Interviewer: A glutamate on a helix stands out at this site, beside a strand rich in isoleucine. The target is a bacterial DUF503 domain-containing protein: MIIGVRTFDLYIPGCRSLKEKRFVVKSLRDKIRSRFNVSVAEVDHHDLWQRVKIAVVVVNTSADYTNGLLDKVLQIVESERRVNIIEIQTELL

The starting binder is a nanobody, numbered sequentially along its chain: QVQLVETGGGLVQPGGSLRLSCTASGFTVGTYYMTWYRQAPGKQRELVAVIQRYDGRTNYTDSVRGRFTISRDNTKNMVYLQMNSLKPEDTAVYYCNVSGRNSWGQGTQVTVSS

In silico complex, binder last:
Amino acid sequence: MIIGVRTFDLYIPGCRSLKEKRFVVKSLRDKIRSRFNVSVAEVDHHDLWQRVKIAVVVVNTSADYTNGLLDKVLQIVESERRVNIIEIQTELL
Amino acid sequence: QVQLVETGGGLVQPGGSLRLSCTASGFTVGTYYMTWYRQAPGKQRELVAVIQRYDGRTNYTDSVRGRFTISRDNTKNMVYLQMNSLKPEDTAVYYCNVSGRNSWGQGTQVTVSS
Repeated sequence: MIIGVRTFDLYIPGCRSLKEKRFVVKSLRDKIRSRFNVSVAEVDHHDLWQRVKIAVVVVNTSADYTNGLLDKVLQIVESERRVNIIEIQTELL
Repeated sequence: QVQLVETGGGLVQPGGSLRLSCTASGFTVGTYYMTWYRQAPGKQRELVAVIQRYDGRTNYTDSVRGRFTISRDNTKNMVYLQMNSLKPEDTAVYYCNVSGRNSWGQGTQVTVSS
């Protein structure tokens, strides 16, 4: 059993409320979940308007498939013009 | 080993300019997310500027937008922070950082005298 976790520490420029932040985060989460069978959660920076850390989690039997899927998720996050990536961490468990 | 060395800090008058440099070794700056942070005495380290890998898209915290510019030179393996219209509130130790590494340099002190 392989558990793949990728965290994205994100900057949201110009965001002026938690409501506006939630909209951006929900849009990004929905985009990811519409393409992949993964879990997506906000895991840090809950009280900051212009920061969010999200975690994407997938369970599989293949490390290569898991890494490939997480790389496709990364492409989605990188193309999101409302955010900038500050840091990425990846773990296979 | 990954190393980051910040240089170019100093004492400057309000309204002045400085250019900070970050020399990287052990990785290629253009293939990573690079950031500048700063930490004033008694405050938490705060984000200043970010540059995305490959395409080089940049962004800034609101307090420096329009005054500071982050850039990189992949051939010299360096990241820069051009700081214009400096204010006393910009006084801090400035750090560059690379994503995926828990490695911080000593930073470089910027002091804007009042």

How do they meet?

Designer: Every structure and effect here is computed by structure prediction, not measured. Binder R53 forms a salt bridge with that glutamate, target E78. Other CDR2 residues gather around target N84, while binder L47 in the framework rests on target Y11 and I86.

Interviewer: The first variant changes T to A at position 28 and G to D at position 56. Neither original residue steadily touches the target.

Designer: It comes out far behind in the prediction, with no reliable placement. Lost contacts don't explain that, though CDR2 may need glycine's flexibility.

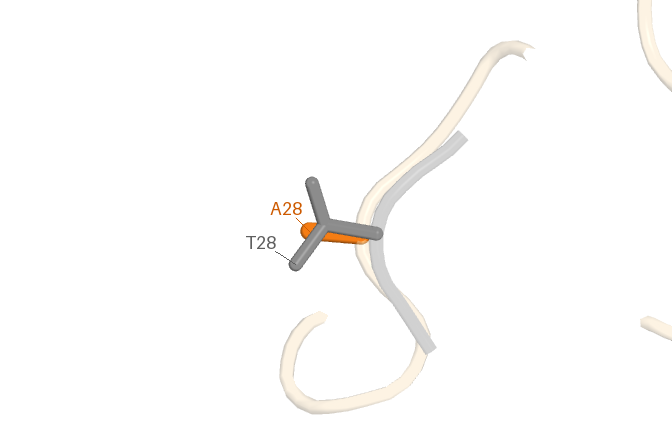
T to A at position 28, old side chain gray and new orange, with no target residue (blue in other close-ups) near enough to draw. Dashes in these pictures mark polar contacts in a single prediction; some don't hold up in repeat predictions, and the text doesn't count them.

Interviewer: What about S to R at position 99, where the CDR3 serine lies against target E87?

Designer: The calculation strongly disfavors it and finds no dependable pose. Arginine complements glutamate's charge, but may be too bulky here.

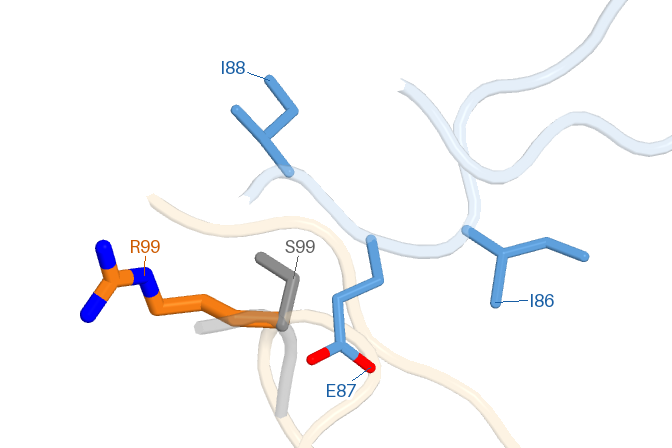
S to R at position 99, overlaid on the parent pose, with target I86, E87 and I88.

Interviewer: Take Y to F at position 33 and Y to G at position 54. Y33 hydrogen-bonds to target E78 and touches I85 and I88; Y54 has no steady partner.

Designer: This comes out ahead in the prediction and becomes the parent sequence. F33 meets target L74, E78 and I85, while G54 stays free. This largely hydrophobic patch may suit a ring without a hydroxyl, but either substitution could be responsible.

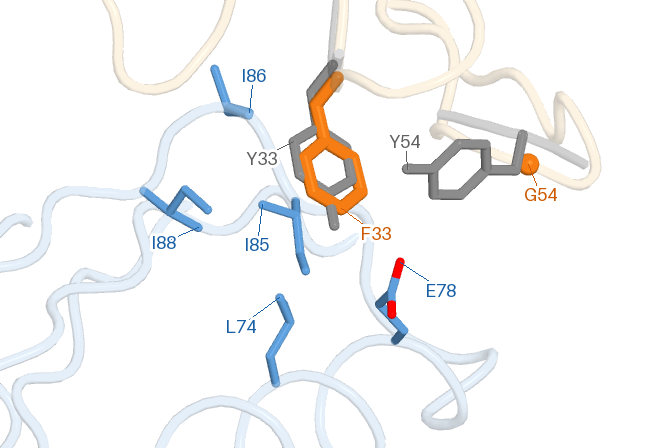
Y to F at position 33 and Y to G at position 54, with target L74, E78 and I85.

Interviewer: And V to I at position 50, where valine touches target N84?

Designer: The calculation favors it, so it joins the parent sequence. I50 keeps that contact and also reaches target Y11; its extra carbon probably fills space beside the ring.

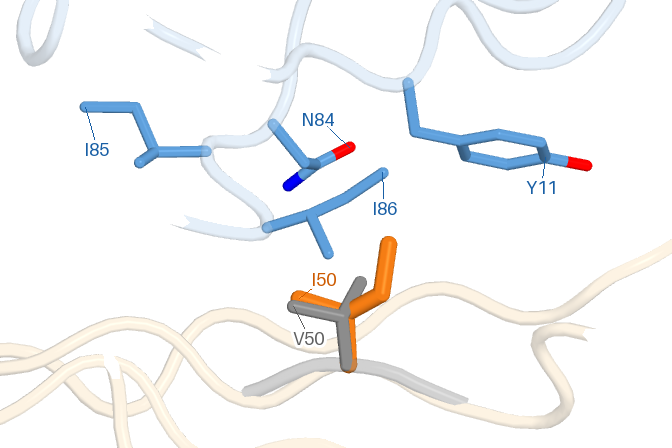
V to I at position 50, with target Y11 and N84.

Interviewer: Now R to K at position 53 and R to N at position 57. R53 pairs with target E78, and R57 sits near the likewise positive target R81.

Designer: The variant falls far behind in the prediction and has no convincing placement. Any relief of repulsion seems outweighed by losing one or both arginines.

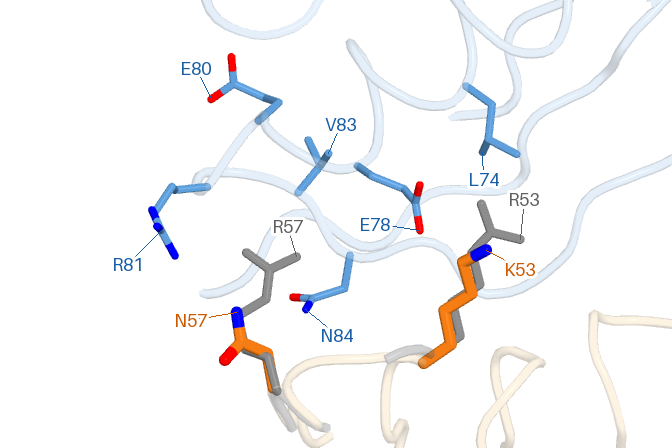
R to K at position 53 and R to N at position 57, overlaid on the parent pose, with target E78 and R81.

Interviewer: How about I to S at position 50, which touches target Y11 and N84, with R to W at position 53, target E78's partner?

Designer: It is heavily disfavored by the calculation. The binder shifts, S50 grazing target I85 and W53 grazing E78. Binder R57 gains a hydrogen bond to target N84, but packing contacts elsewhere with target Y11, P13 and N84 disappear. Losing both hydrophobic bulk and charge probably unseats it.

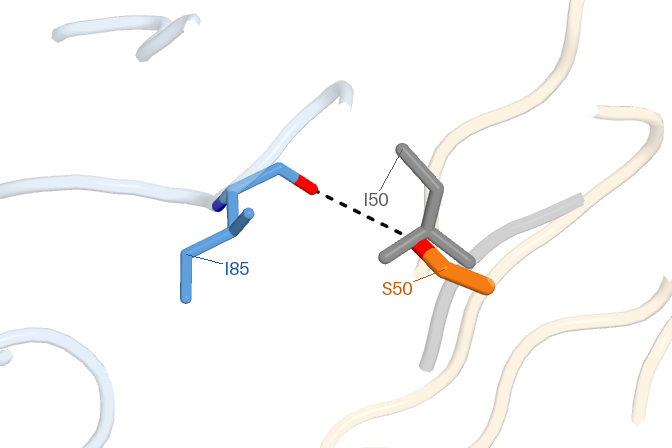
I to S at position 50, the parent overlaid on the new pose, with target I85.

Interviewer: Consider S to I at position 99, beside target E87, and N to G at position 102, which has no regular contact.

Designer: The prediction puts it far behind, its pose uncertain. A branched hydrophobic group may fit poorly by that glutamate, or glycine may loosen CDR3.

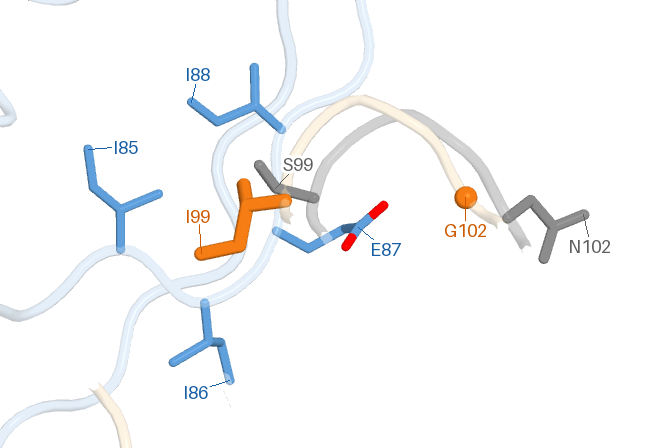
S to I at position 99 and N to G at position 102, with target I85 through I88.

Interviewer: Next come F to K at position 33 and G to H at position 100. F33 rests on target E78 and I85; G100's backbone hydrogen-bonds to target E87.

Designer: The calculation sharply disfavors the pair, and no clear pose emerges. Lysine may replace the ring's packing poorly, and histidine may crowd the loop.

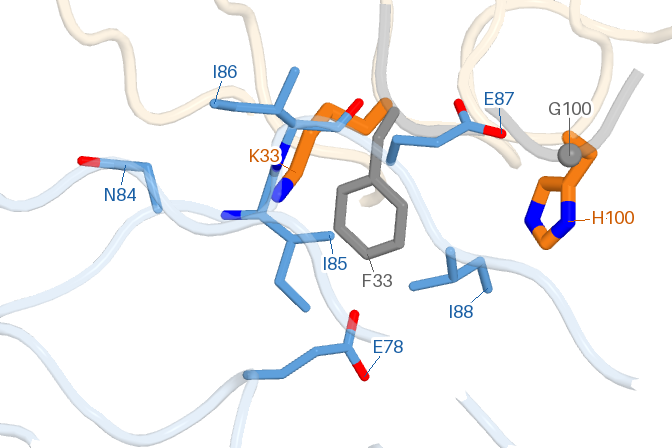
F to K at position 33 and G to H at position 100, overlaid on the parent pose, with target E78, I85 and E87.

Interviewer: What of R to Y at position 57, V to P at position 98 and S to N at position 99? R57 neighbors target R81; V98 brushes target E87 and S99 lies against it.

Designer: They come out far behind in the prediction, without a trustworthy placement. Proline could distort CDR3's base, but the effects can't be separated.

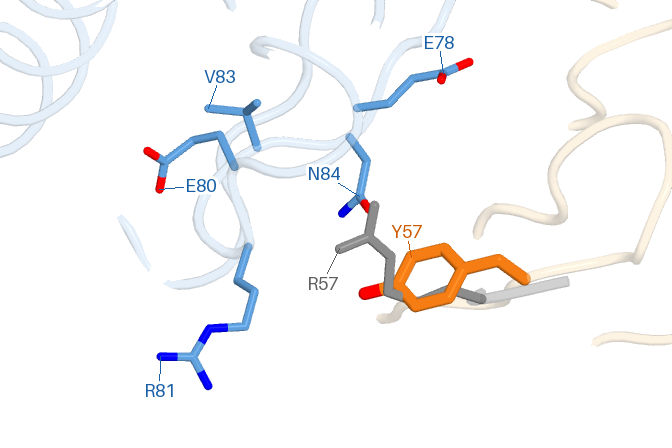
R to Y at position 57, with target E78, R81 and V83.

Interviewer: Then I to L at position 50, R to K at position 53 and N to D at position 59? I50 touches target Y11 and N84, and R53 pairs with target E78. N59 contacts target Y11 and P13 and hydrogen-bonds to N84.

Designer: This variant is strongly disfavored by the calculation, leaving the pose unresolved. One possible cause is that aspartate lacks asparagine's side-chain hydrogen-bond donor.

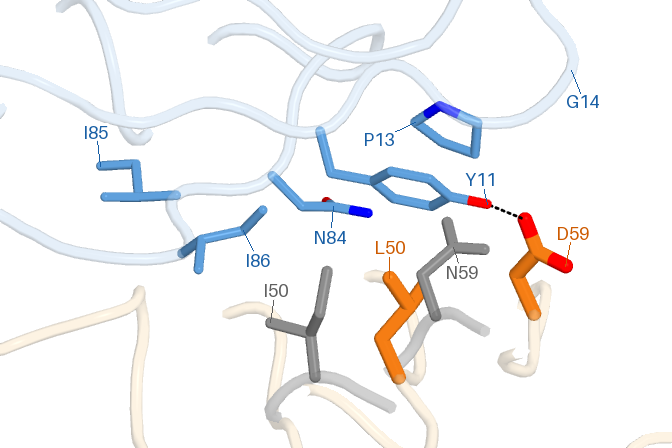
N to D at position 59 and I to L at position 50, with target Y11, P13 and N84.

Interviewer: And R to G at position 57, near target R81, with V to I at position 98, which skims target E87?

Designer: It lands far behind in the prediction and cannot be placed reliably. In the starting design R57 hydrogen-bonds to the target backbone at E78 and V83, so losing that ability may matter.

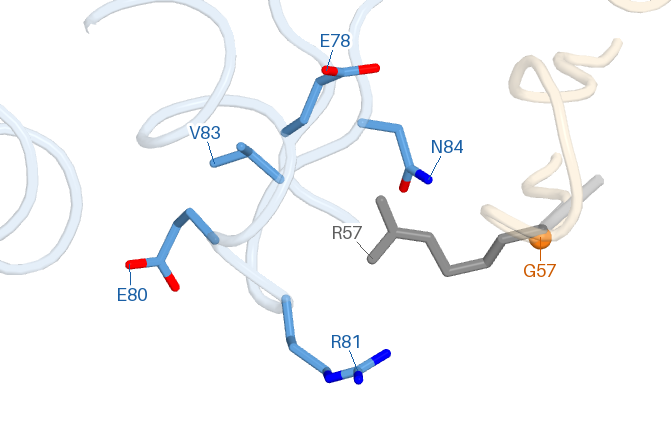
R to G at position 57, overlaid on the parent pose, with target E78, R81 and V83.

Interviewer: Take F to Y at position 33, T to D at position 35 and R to H at position 53. F33 touches target E78 and I85, T35 touches target I86, and R53 makes the salt bridge.

Designer: The calculation disfavors this by a wide margin, with no credible pose. Tyrosine is tolerated in the starting design, so I suspect the charge beside target I86 or the mostly neutral histidine.

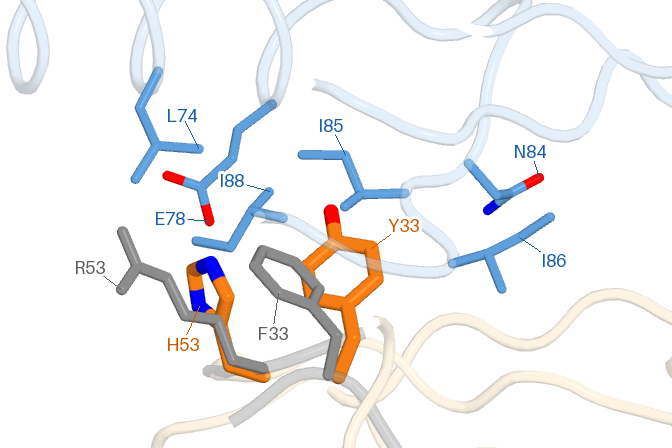
F to Y at position 33 and R to H at position 53, overlaid on the parent pose, with target E78 and I85.

Interviewer: How does I to L at position 50 fare with G to S at position 100? I50 contacts target Y11 and N84, and G100's backbone bonds to target E87.

Designer: Far behind in the prediction. L50 now meets target I85, while S100 touches target I88 and bonds through its backbone to T90. Binder L47 loses target Y11, and binder Q52 loses its hold on target N84 and I85. The new contacts apparently don't compensate.

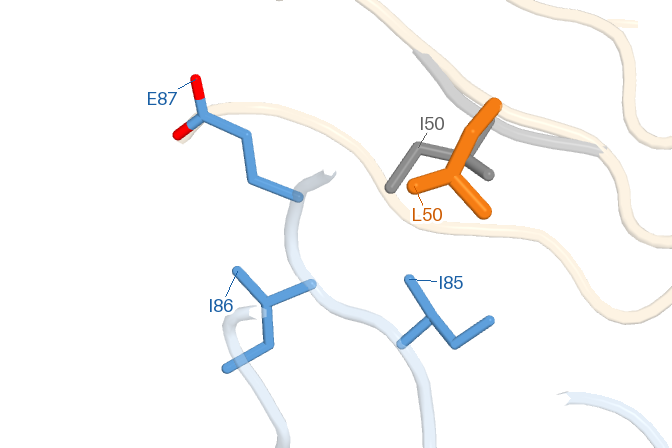
I to L at position 50, the parent overlaid on the new pose, with target I85, I86 and E87.

Interviewer: Consider R to K at position 57, near target R81, plus S to G at position 99 and G to A at position 100, both contacting target E87.

Designer: The calculation heavily disfavors them and settles on no pose. Moving the glycine may reshape CDR3, and lysine may not reproduce arginine's hydrogen bonding.

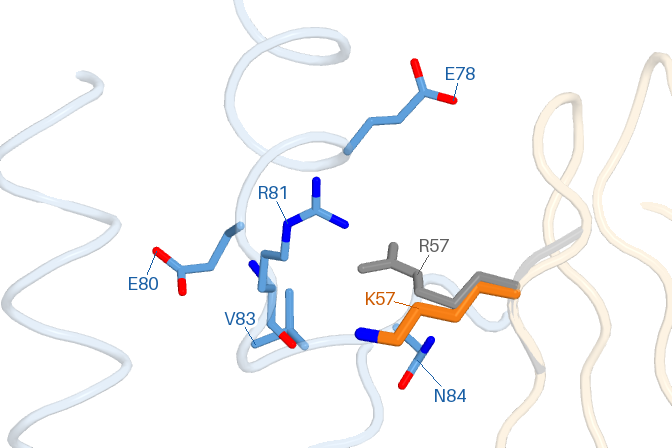
R to K at position 57, overlaid on the parent pose, with target E78, R81 and V83.

Interviewer: In CDR1, what about G to I at position 30, T to D at position 31 and Y to S at position 32? None steadily touches the target.

Designer: The variant comes out ahead in the prediction and becomes the parent sequence. The new residues make no steady contact either, but binder F33 gains packing against target I88, and binder S99 hydrogen-bonds to that residue's backbone. An indirect effect on loop shape is plausible.

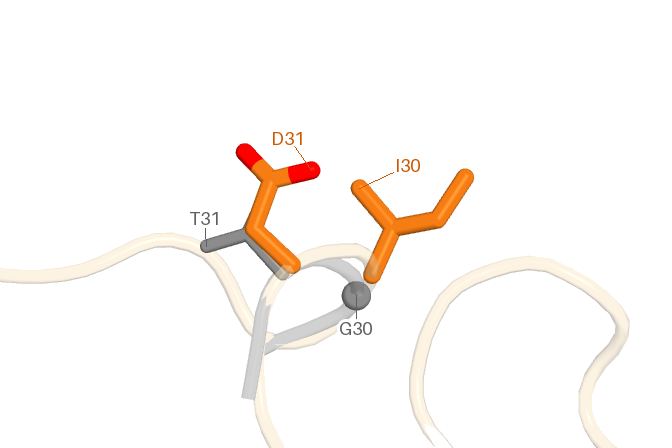
G to I at position 30 and T to D at position 31, with no target residue near enough to draw.

Interviewer: And T to S at position 35, against target I86, with G to L at position 100, whose backbone bonds to target E87?

Designer: That is disfavored by the calculation. S35 only brushes target I86, and L100 has no lasting contact. Threonine's methyl group and glycine's backbone freedom may both contribute.

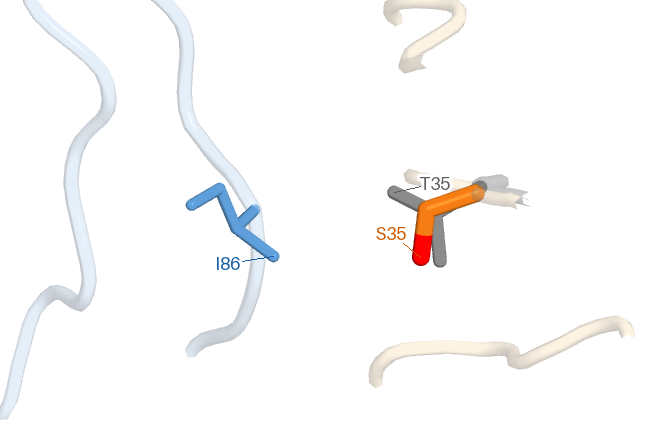
T to S at position 35, with target I86.

Interviewer: What does R to K at position 53, target E78's partner, do alone?

Designer: It comes out behind in the prediction. Lysine keeps the salt bridge, so charge seems insufficient; arginine's broad, flat end probably engages the carboxylate better.

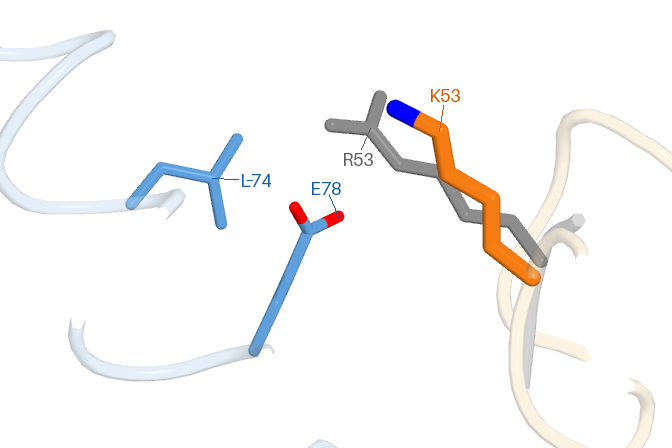
R to K at position 53, with target L74 and E78.

Interviewer: Which design is best overall?

Designer: The one carrying I30, D31, S32, F33, I50 and G54. It has a confidently modelled interface and comes out far ahead of the start in the prediction: QVQLVETGGGLVQPGGSLRLSCTASGFTVIDSFMTWYRQAPGKQRELVAIIQRGDGRTNYTDSVRGRFTISRDNTKNMVYLQMNSLKPEDTAVYYCNVSGRNSWGQGTQVTVSS

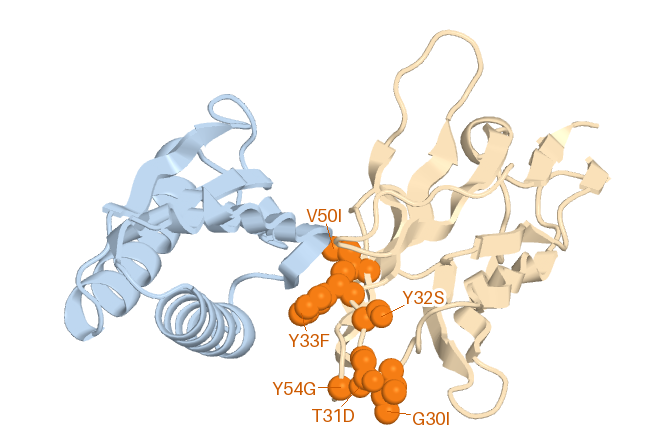
The final complex, target pale blue and binder pale orange, with side chains that differ from the start as orange spheres.

Interviewer: So what does this target want from a binder?

Designer: The predictions favor arginine at binder position 53, facing target E78, and isoleucine at 50, against target Y11 and N84. Single substitutions support both, and also favor serine over arginine at 99, beside target E87.

Combined substitutions suggest, less firmly, a hydrophobic ring at 33 over target I85 and I88, threonine at 35 against target I86, asparagine at 59 for target N84, and glycine at 100 for its backbone bond. They also suggest keeping binder R57, which bonds to the target backbone despite the nearby positive charge. Binder L47, Q52, Y60 and D62 add contacts but are untested.

The predictions argue against bulk at 99 and 100, against trading hydrophobic packing for charge, and against assuming that a similar side chain is an equivalent one.